The starting design is a 64-residue minibinder set against a LOB domain-containing protein from lamiids. All structures and effects on binding are a prediction model's plausible guesses, not measurements.

Target: MQNSSPLLSPTDLGSSSNKSRCAACKQLRRRCPSDCIFLPFFPPNDPQRFSLVHRIFGASKVGFMLQQVKDDERADVAESLYYEAQCRIKDPVYGCVGIITHLNDQIRDVQSQLAKVEAQIQVLKARQQVGLRLGTRQPQFPQDSLINSFGMFPDQWLKP

Starting binder: SIDEMVKKAYEYYQNGDYEKAREILKKILEIFLPPPPQYQPDPSYNVAYLFKLLFKVEKKLAKQ

The predicted pose of the binder on its target:
């Protein structure tokens, strides 16, 4: 029977398994019931989505995590599972924690650079203020050591 | 355990106890940040969801 006209066999025509099965049930090769926990979050038009979370977590773990929350939270759980799985493909050791740690390091670096720029602005403001007070002489910037001795004029920066 | 803390954090969130949910979520996430050397992701934890839940809790608290 394998090479006769099986396209119209009762099992093929009556099988709900090919009609609108979610990506999870298609890949697990099982029936997709109307109350399938995966159906709302793993539609058949994006099979790679379930394939990735299945590879990282396994289907039973994904189902369990969805079941642990109310229906209105399940979309966020599913999106987070997909994101975590993407991260674990790129960084098997740390997953999303690795990305978050890297971003925190970048934030720290940017904050350090901002502090350096802010300090340089204060130094330049102090030099400007000293130059204005010594208007009969304009000291060169190589004389900043003199400003460092006197150059704590932060209250002079507060001009309207 | 971490699993019990996650379950409790979700229960606090569902019950509207957003300050308690925030506190326990922060404690859970301190375990993962900074990651220890040779951290091995455990398939039992969806850490990305824990961050999203904390963000949702913070939004609820900001509206108060």
């Amino acid at each position: 029977m394998q090479n006769s006209s099986p396209l119209l066999s009762p099992t093929d025509l009556g099988s709900s398994s090919n009609k609108s099965r979610c990506a999870a049930c298609k890949q697990l090769r099982r029936r997709c019931p109307s109350d399938c926990i995966f159906l709302p979050f793993f539609p058949p038009n994006d099979p790679q989505r379930f394939s990735l979370v299945h590879r990282i977590f396994g289907a039973s773990k994904v189902g369990f995590m969805l079941q642990q929350v109310k229906d209105d939270e399940r979309a966020d759980v599913a999106e987070s599972l997909y994101y975590e799985a993407q991260c674990r493909i790129k960084d098997p050791v740390y997953g999303c924690v690795g990305i978050i740690t890297h971003l925190n390091d970048q934030i720290r670096d940017v904050q350090s650079q901002l502090a350096k720029v802010e300090a340089q602005i204060q130094v330049l403001k102090a030099r400007q203020q000293v130059g204005l007070r010594l208007g009969t002489r304009q000291p060169q910037f190589p004389q900043d050591s003199l400003i460092n001795s006197f150059g704590m004029f932060p209250d002079q920066w507060l001009k309207p | 355990s971490i699993d019990e803390m996650v379950k409790k954090a979700y229960e606090y969130y569902q019950n509207g106890d957003y300050e308690k949910a925030r506190e326990i979520l922060k404690k859970i996430l301190e375990i993962f940040l900074p990651p220890p050397p040779q951290y091995q992701p455990d398939p039992s934890y969806n850490v990305a969801y824990l961050f999203k839940l904390l963000f949702k809790v913070e939004k609820k608290l900001a509206k108060q």

The binder's first and third helices meet the target around Glu73, while the long loop before the third helix runs across target Val93, Tyr94 and Val97. Each round makes substitutions in the incumbent, the best binder so far.

## Round 1: position 46

Binder loop residue Asn46 packs against target Met65, Ser80 and Leu81. Is there any binding penalty from asparagine 46 to methionine?

Prediction: Yes, a large one. No reliable pose emerges. The site may need a short polar side chain.

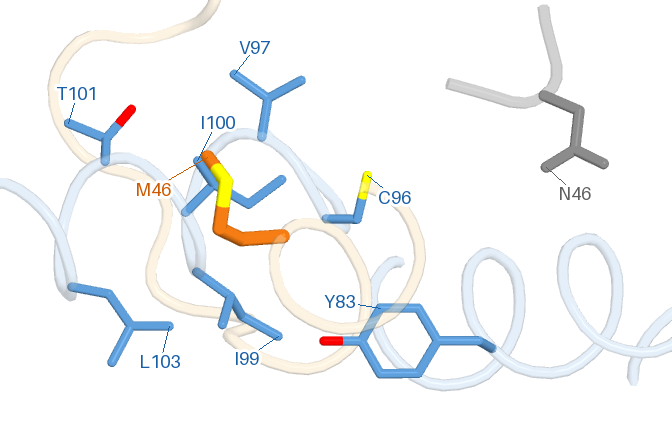
Asparagine 46 to methionine, overlaid on the incumbent's pose with target Cys96, Val97 and Ile100 (old side chain gray, new orange, target blue). Throughout, dashed lines are the polar contacts of just the one model drawn; the discussion ignores those that don't recur across predictions.

## Round 2: positions 35 and 49

Loop Pro35 rests on target Tyr94 and Val97. Third-helix Tyr49 hydrogen-bonds to target Glu73 and touches Asp76, Val77 and Ser80. Do proline 35 to isoleucine and tyrosine 49 to glutamate weaken or strengthen binding?

Prediction: They weaken it greatly, leaving the pose uncertain. Glutamate may repel the two target acids, and losing proline may loosen the loop.

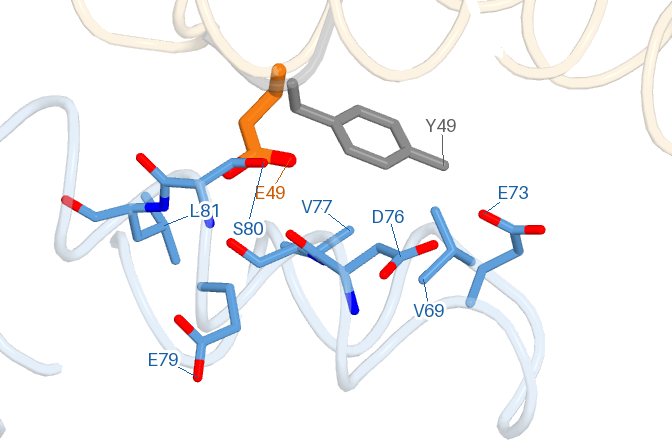
Tyrosine 49 to glutamate, overlaid on the incumbent's pose with target Glu73, Asp76 and Val77.

## Round 3: positions 39 and 48

Loop Tyr39 lies against target Tyr94. Third-helix Ala48 touches target Ser80, and its backbone hydrogen-bonds to Glu84. Is binding lower or higher after tyrosine 39 to isoleucine and alanine 48 to histidine?

Prediction: Much lower, with no dependable placement. Histidine may crowd alanine's space, while isoleucine gives up an aromatic contact.

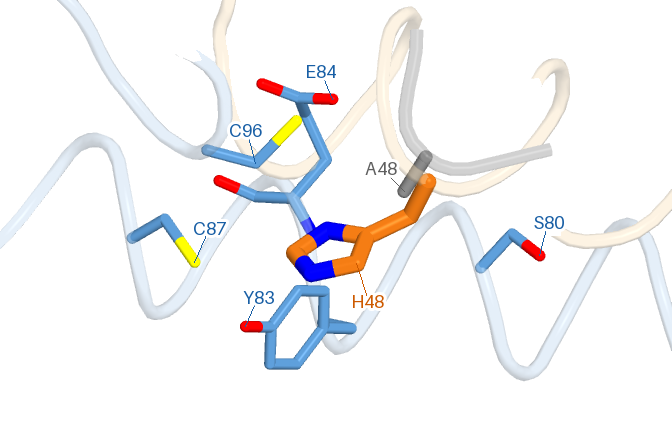
Alanine 48 to histidine, overlaid on the incumbent's pose with target Ser80 and Glu84.

## Round 4: positions 41 and 49

Loop Pro41 touches target Val93 and Tyr94, and Tyr49 reaches target Glu73 and Asp76. Any penalty from proline 41 to methionine and tyrosine 49 to leucine?

Prediction: Yes, a heavy one. Met41 finds no lasting contact, and Leu49 keeps only target Val77 and Ser80. Both rings probably supplied useful packing.

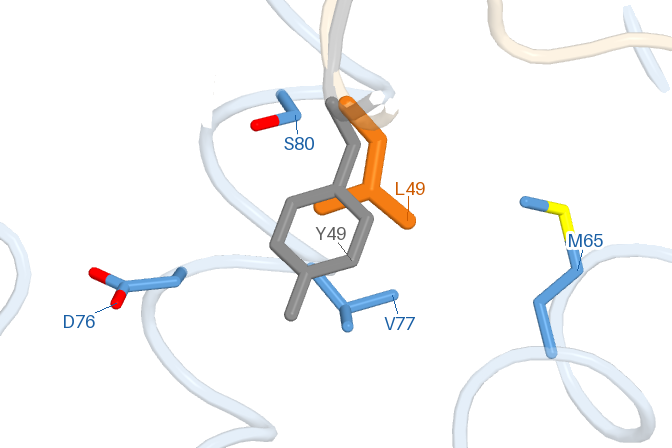
Tyrosine 49 to leucine, with the old binder overlaid on the new pose near target Val77 and Ser80.

## Round 5: positions 10 and 48

First-helix Tyr10 packs against target Val69 and Glu73 and hydrogen-bonds to Lys70's backbone. Ala48 adjoins target Ser80 and Glu84. Do tyrosine 10 to valine and alanine 48 to glutamate weaken or strengthen binding?

Prediction: They weaken it sharply, and no clear pose forms. Valine may fall short, and glutamate may be too bulky and acidic beside Glu84.

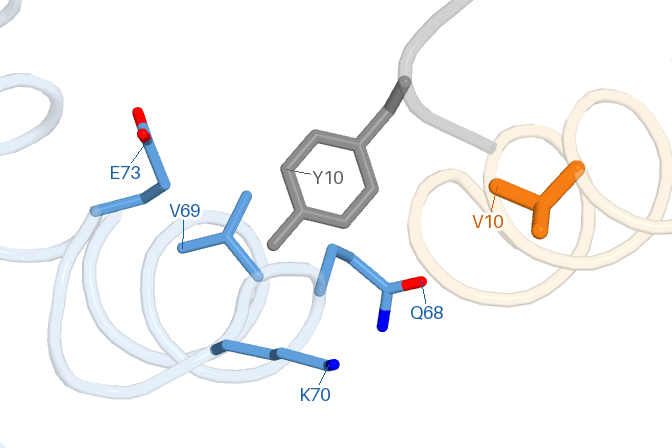
Tyrosine 10 to valine, overlaid on the incumbent's pose with target Val69, Lys70 and Glu73.

## Round 6: positions 46 and 52

Asn46 sits against target Met65, Ser80 and Leu81, and third-helix Lys52 forms a salt bridge with target Asp76. Is binding lower or higher after asparagine 46 to glutamine and lysine 52 to aspartate?

Prediction: Far lower, without a trustworthy pose. Charge reversal probably repels Asp76, and glutamine may be too long.

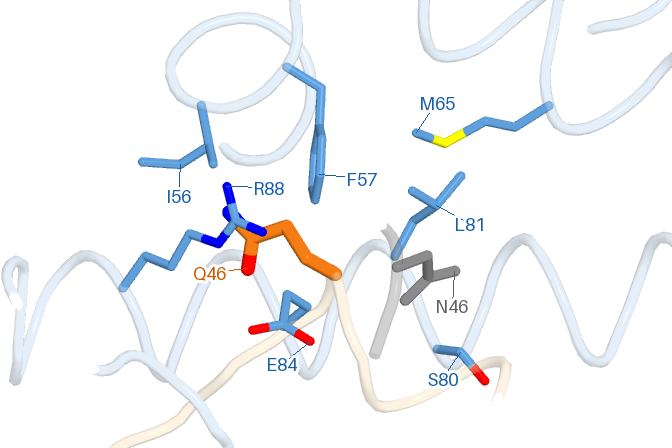
Asparagine 46 to glutamine, overlaid on the incumbent's pose with target Met65, Ser80 and Leu81.

## Round 7: positions 10 and 41

Tyr10 meets target Val69, Lys70 and Glu73; Pro41 meets target Val93 and Tyr94. Any penalty from tyrosine 10 to arginine and proline 41 to aspartate?

Prediction: Yes, a severe one. The binder cannot be placed reliably, perhaps because charges replace rings against partly nonpolar surfaces.

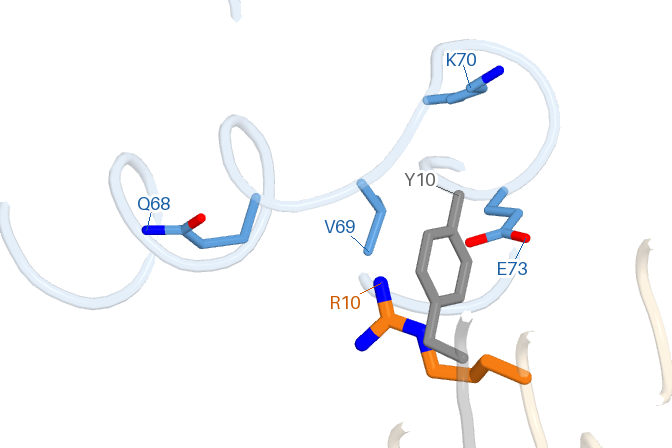
Tyrosine 10 to arginine, with target Val69, Lys70 and Glu73.

## Round 8: positions 10 and 14

Tyr10 hydrogen-bonds to the backbone of target Lys70, a residue that first-helix Gln14 also touches. Do tyrosine 10 to tryptophan and glutamine 14 to lysine weaken or strengthen binding?

Prediction: They weaken it. Trp10 keeps only target Val69, and Lys14 still touches Lys70. The lost hydrogen bond or the neighboring positive charges could be responsible.

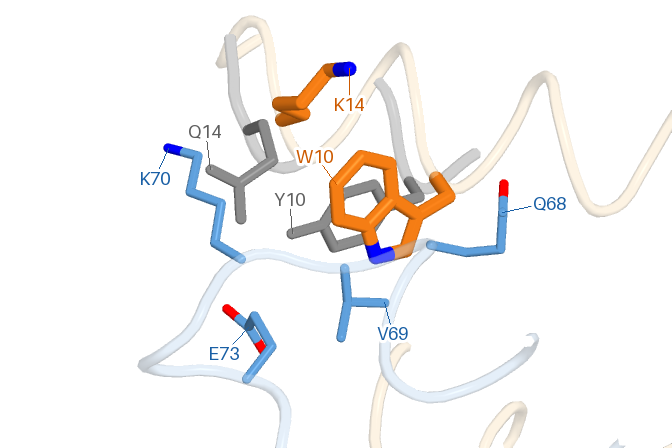
Tyrosine 10 to tryptophan and glutamine 14 to lysine, with target Val69 and Lys70.

## Round 9: positions 22 and 45

Second-helix Arg22 has no regular target contact, and loop Tyr45 hydrogen-bonds through its backbone to target Arg88. Is binding lower or higher after arginine 22 to glutamate and tyrosine 45 to histidine?

Prediction: Higher, and both join the incumbent. His45 keeps the backbone bond, and Glu22 stays off the interface. Binder Tyr13 gains packing on target Glu73, while binder Tyr49 loses Ser80. These contacts do not clearly explain the gain.

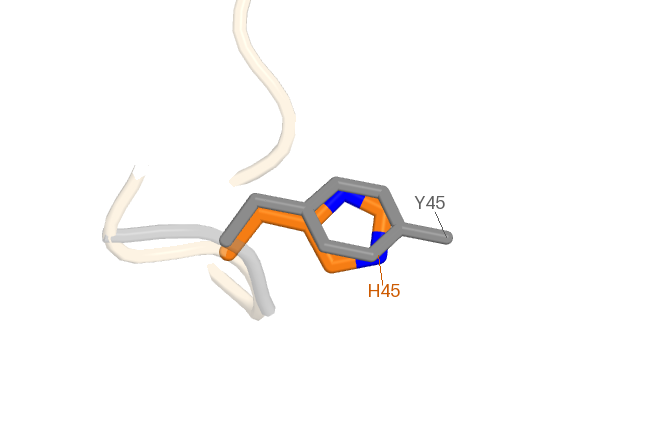
Tyrosine 45 to histidine, with no target residue close enough to draw.

## Round 10: positions 10 and 14

Tyr10 and Gln14 both contact target Lys70. Any penalty from tyrosine 10 to asparagine and glutamine 14 to glutamate?

Prediction: Yes, a large one. Glu14 hydrogen-bonds to Lys70's backbone, but Asn10 only grazes target Gln68 and Val69. Binder Tyr13 and Tyr49 lose their hydrogen bonds to target Glu73. Losing the ring may unsettle this whole patch.

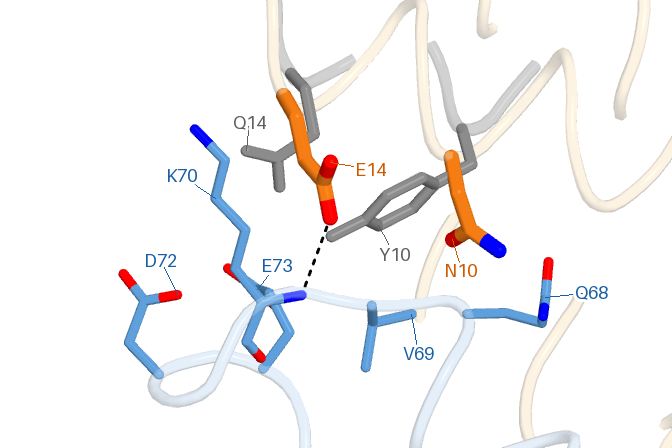
Tyrosine 10 to asparagine and glutamine 14 to glutamate, with target Gln68, Val69 and Lys70.

## Round 11: position 50

Third-helix Leu50 makes no persistent target contact. Does leucine 50 to tyrosine weaken or strengthen binding?

Prediction: It strengthens it and is kept. Tyr50 also stays off the target, yet binder Asn46 gains Met65 packing and a hydrogen bond to Val77's backbone. Target Glu73 trades contact with binder Tyr13 for packing with Tyr49. The effect is probably indirect, through the helix's seating.

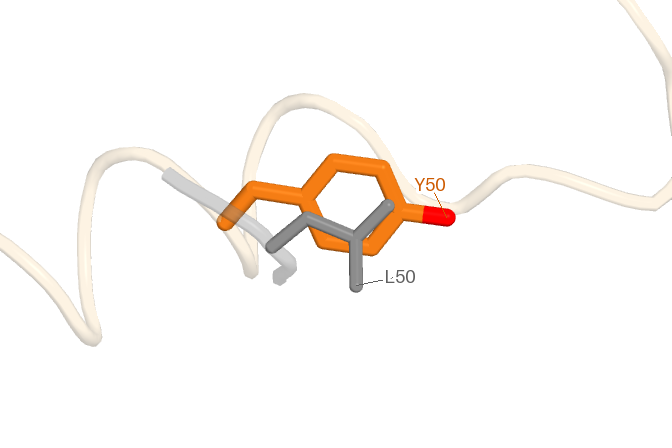
Leucine 50 to tyrosine, with no target residue within drawing range.

## Round 12: positions 10 and 14

Tyr10 retains its contacts, while Gln14 now just brushes target Lys70 and Asp72. Is binding lower or higher after tyrosine 10 to leucine and glutamine 14 to lysine?

Prediction: Much lower. Lys14 forms a salt bridge with Asp72, but Leu10 keeps only target Glu73, and binder Ser44, Asn46 and Tyr49 each lose a contact. The bridge apparently cannot offset these losses.

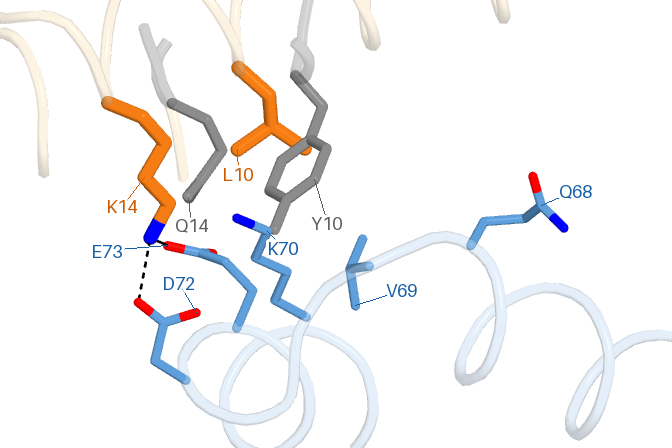
Tyrosine 10 to leucine and glutamine 14 to lysine, with target Asp72 and Glu73.

## Round 13: positions 40 and 49

Loop Gln40 skims target Val93. Tyr49 hydrogen-bonds to target Glu73 and also touches Asp76, Val77 and Ser80. Any penalty from glutamine 40 to methionine and tyrosine 49 to tryptophan?

Prediction: None; binding improves, and both carry forward. Met40 packs on Val93, and their backbones hydrogen-bond. Trp49 covers target Val69, Glu73, Asp76 and Val77, while binder Tyr10 and Gln14 now hydrogen-bond to Glu73. Added nonpolar packing at either site may explain the gain.

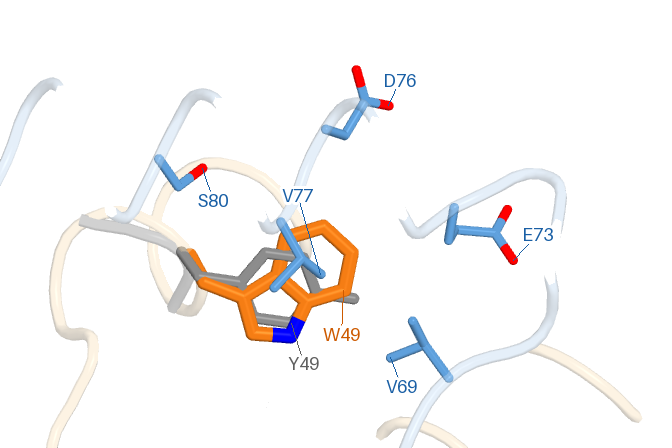
Tyrosine 49 to tryptophan, with target Val69, Glu73, Asp76 and Val77.

## Round 14: positions 49 and 51

Trp49 spans target Val69 and Val77, and third-helix Phe51 rests on target Ile100. Do tryptophan 49 to glutamine and phenylalanine 51 to histidine weaken or strengthen binding?

Prediction: They weaken it greatly, and the pose becomes unreliable. More polar side chains probably suit these greasy partners poorly.

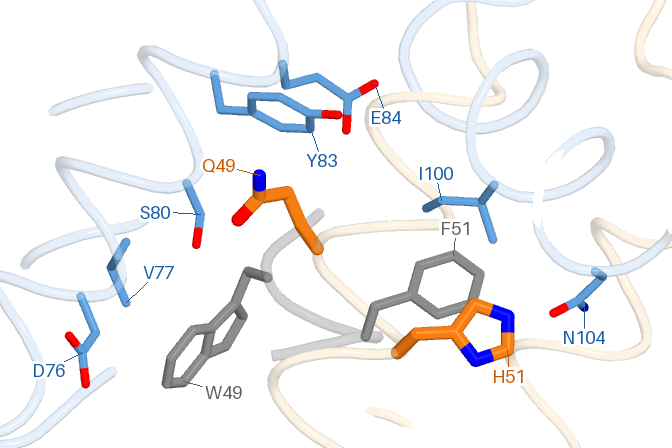
Tryptophan 49 to glutamine and phenylalanine 51 to histidine, overlaid on the incumbent's pose with target Val77 and Ile100.

## Round 15: position 51

Phe51 packs against target Ile100. Is binding lower or higher after phenylalanine 51 to arginine alone?

Prediction: Far lower, with no settled pose. A charged side chain likely cannot replace this hydrophobic contact.

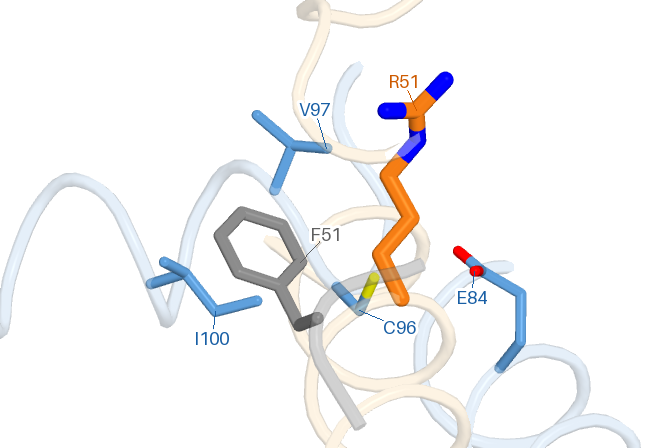
Phenylalanine 51 to arginine, overlaid on the incumbent's pose with target Val97 and Ile100.

## Round 16: position 46

Asn46 contacts target Met65, Ser80 and Leu81. Any penalty from asparagine 46 to tyrosine?

Prediction: Yes, a steep one, and no convincing pose appears. Every replacement tried here is larger than asparagine, suggesting limited room.

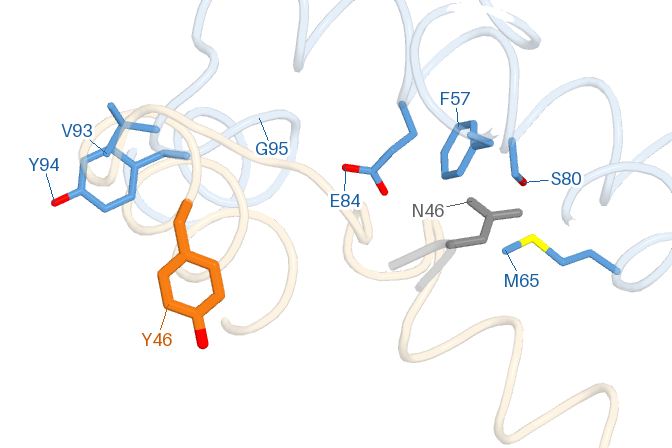
Asparagine 46 to tyrosine, overlaid on the incumbent's pose with target Phe57, Met65 and Ser80.

## Round 17: positions 33 and 36

In the loop, Leu33 packs on target Ile100 and Thr101, and Pro36 lightly touches target Tyr94. Do leucine 33 to threonine and proline 36 to phenylalanine weaken or strengthen binding?

Prediction: They weaken it. Thr33 only brushes target Val97, Phe36 finds no stable partner, and binder Phe32 and Pro35 lose their packing. New contacts elsewhere apparently cannot compensate for the shifted loop.

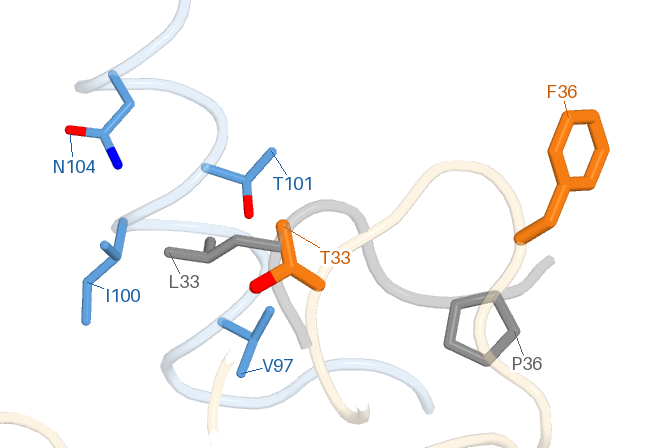
Leucine 33 to threonine and proline 36 to phenylalanine, with target Val97, Ile100 and Thr101.

## Round 18: positions 52 and 56

On the third helix, Lys52 touches target Asp76, while Lys56 forms a salt bridge with it and touches Glu73. Is binding lower or higher after lysine 52 to alanine and lysine 56 to glutamate?

Prediction: Much lower, with placement in doubt. This acidic patch probably needs positive partners.

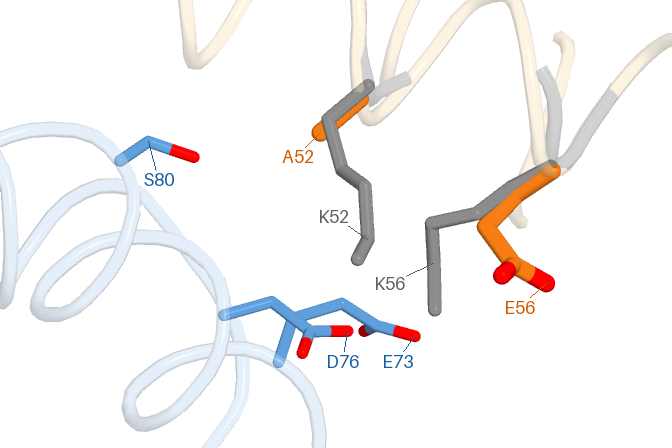
Lysine 52 to alanine and lysine 56 to glutamate, overlaid on the incumbent's pose with target Glu73 and Asp76.

## Round 19: positions 10 and 35

Tyr10 hydrogen-bonds to target Glu73 and Lys70's backbone; Pro35 lies on target Tyr94 and Val97. Any penalty from tyrosine 10 to phenylalanine and proline 35 to tryptophan?

Prediction: Yes, a large one. Phe10 still packs on target Val69 and Glu73 but loses both hydrogen bonds. Trp35 holds no contact, and binder Phe32 and Leu33 lose packing. The missing hydroxyl, the disturbed loop or both may be responsible.

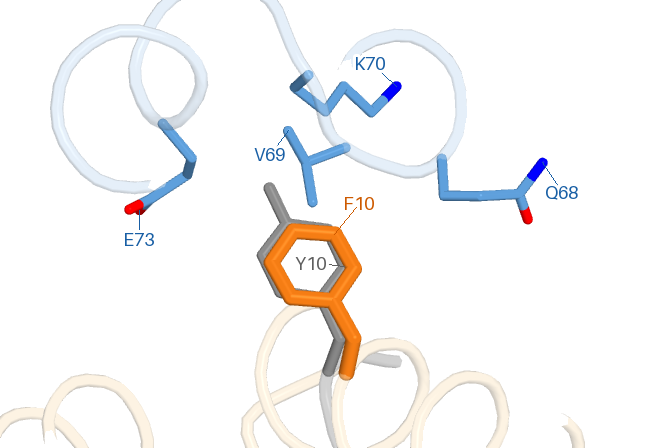
Tyrosine 10 to phenylalanine, with target Val69, Lys70 and Glu73.

## What the predictions favor

The best design comes from round 13 and carries Glu22, Met40, His45, Trp49 and Tyr50. It is predicted to bind far better than the start, with a confidently modelled interface.

Final binder: SIDEMVKKAYEYYQNGDYEKAEEILKKILEIFLPPPPQYMPDPSHNVAWYFKLLFKVEKKLAKQ

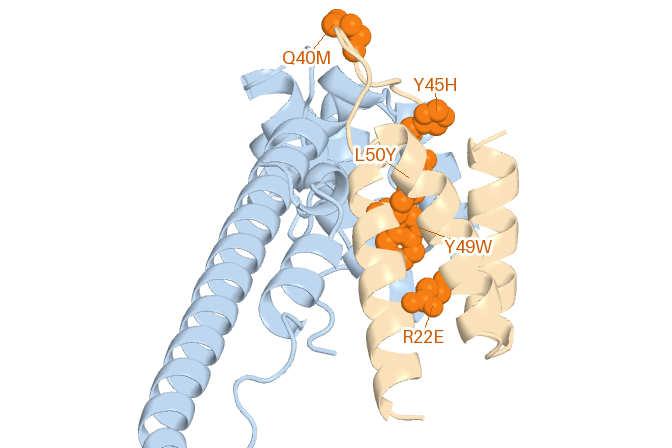
The final complex, with the target pale blue, the binder pale orange and substituted side chains as orange spheres.

The predictions favor aromatic binder residues around target Val69, Glu73 and Val77: tyrosine at 10, with its hydrogen-bonding hydroxyl, and a large ring at 49. Lysines at 52 and 56 complement target Asp76. Binder Leu33, Pro35, Tyr39, Met40, Pro41 and Phe51 cover the largely nonpolar surface of target Val93, Tyr94, Val97 and Ile100. Compact Asn46 and Ala48 fit beside target Ser80, while backbone hydrogen bonds engage target Glu84 and Arg88. Off the interface, tyrosine is favored over leucine at 50.

The modelled results argue against extra bulk at 46 or 48, charge at 51, acids facing target Glu73 and Asp76, and replacing Tyr10 or the contacting prolines. The evidence is most direct at 46, 50 and 51, where substitutions are tested alone.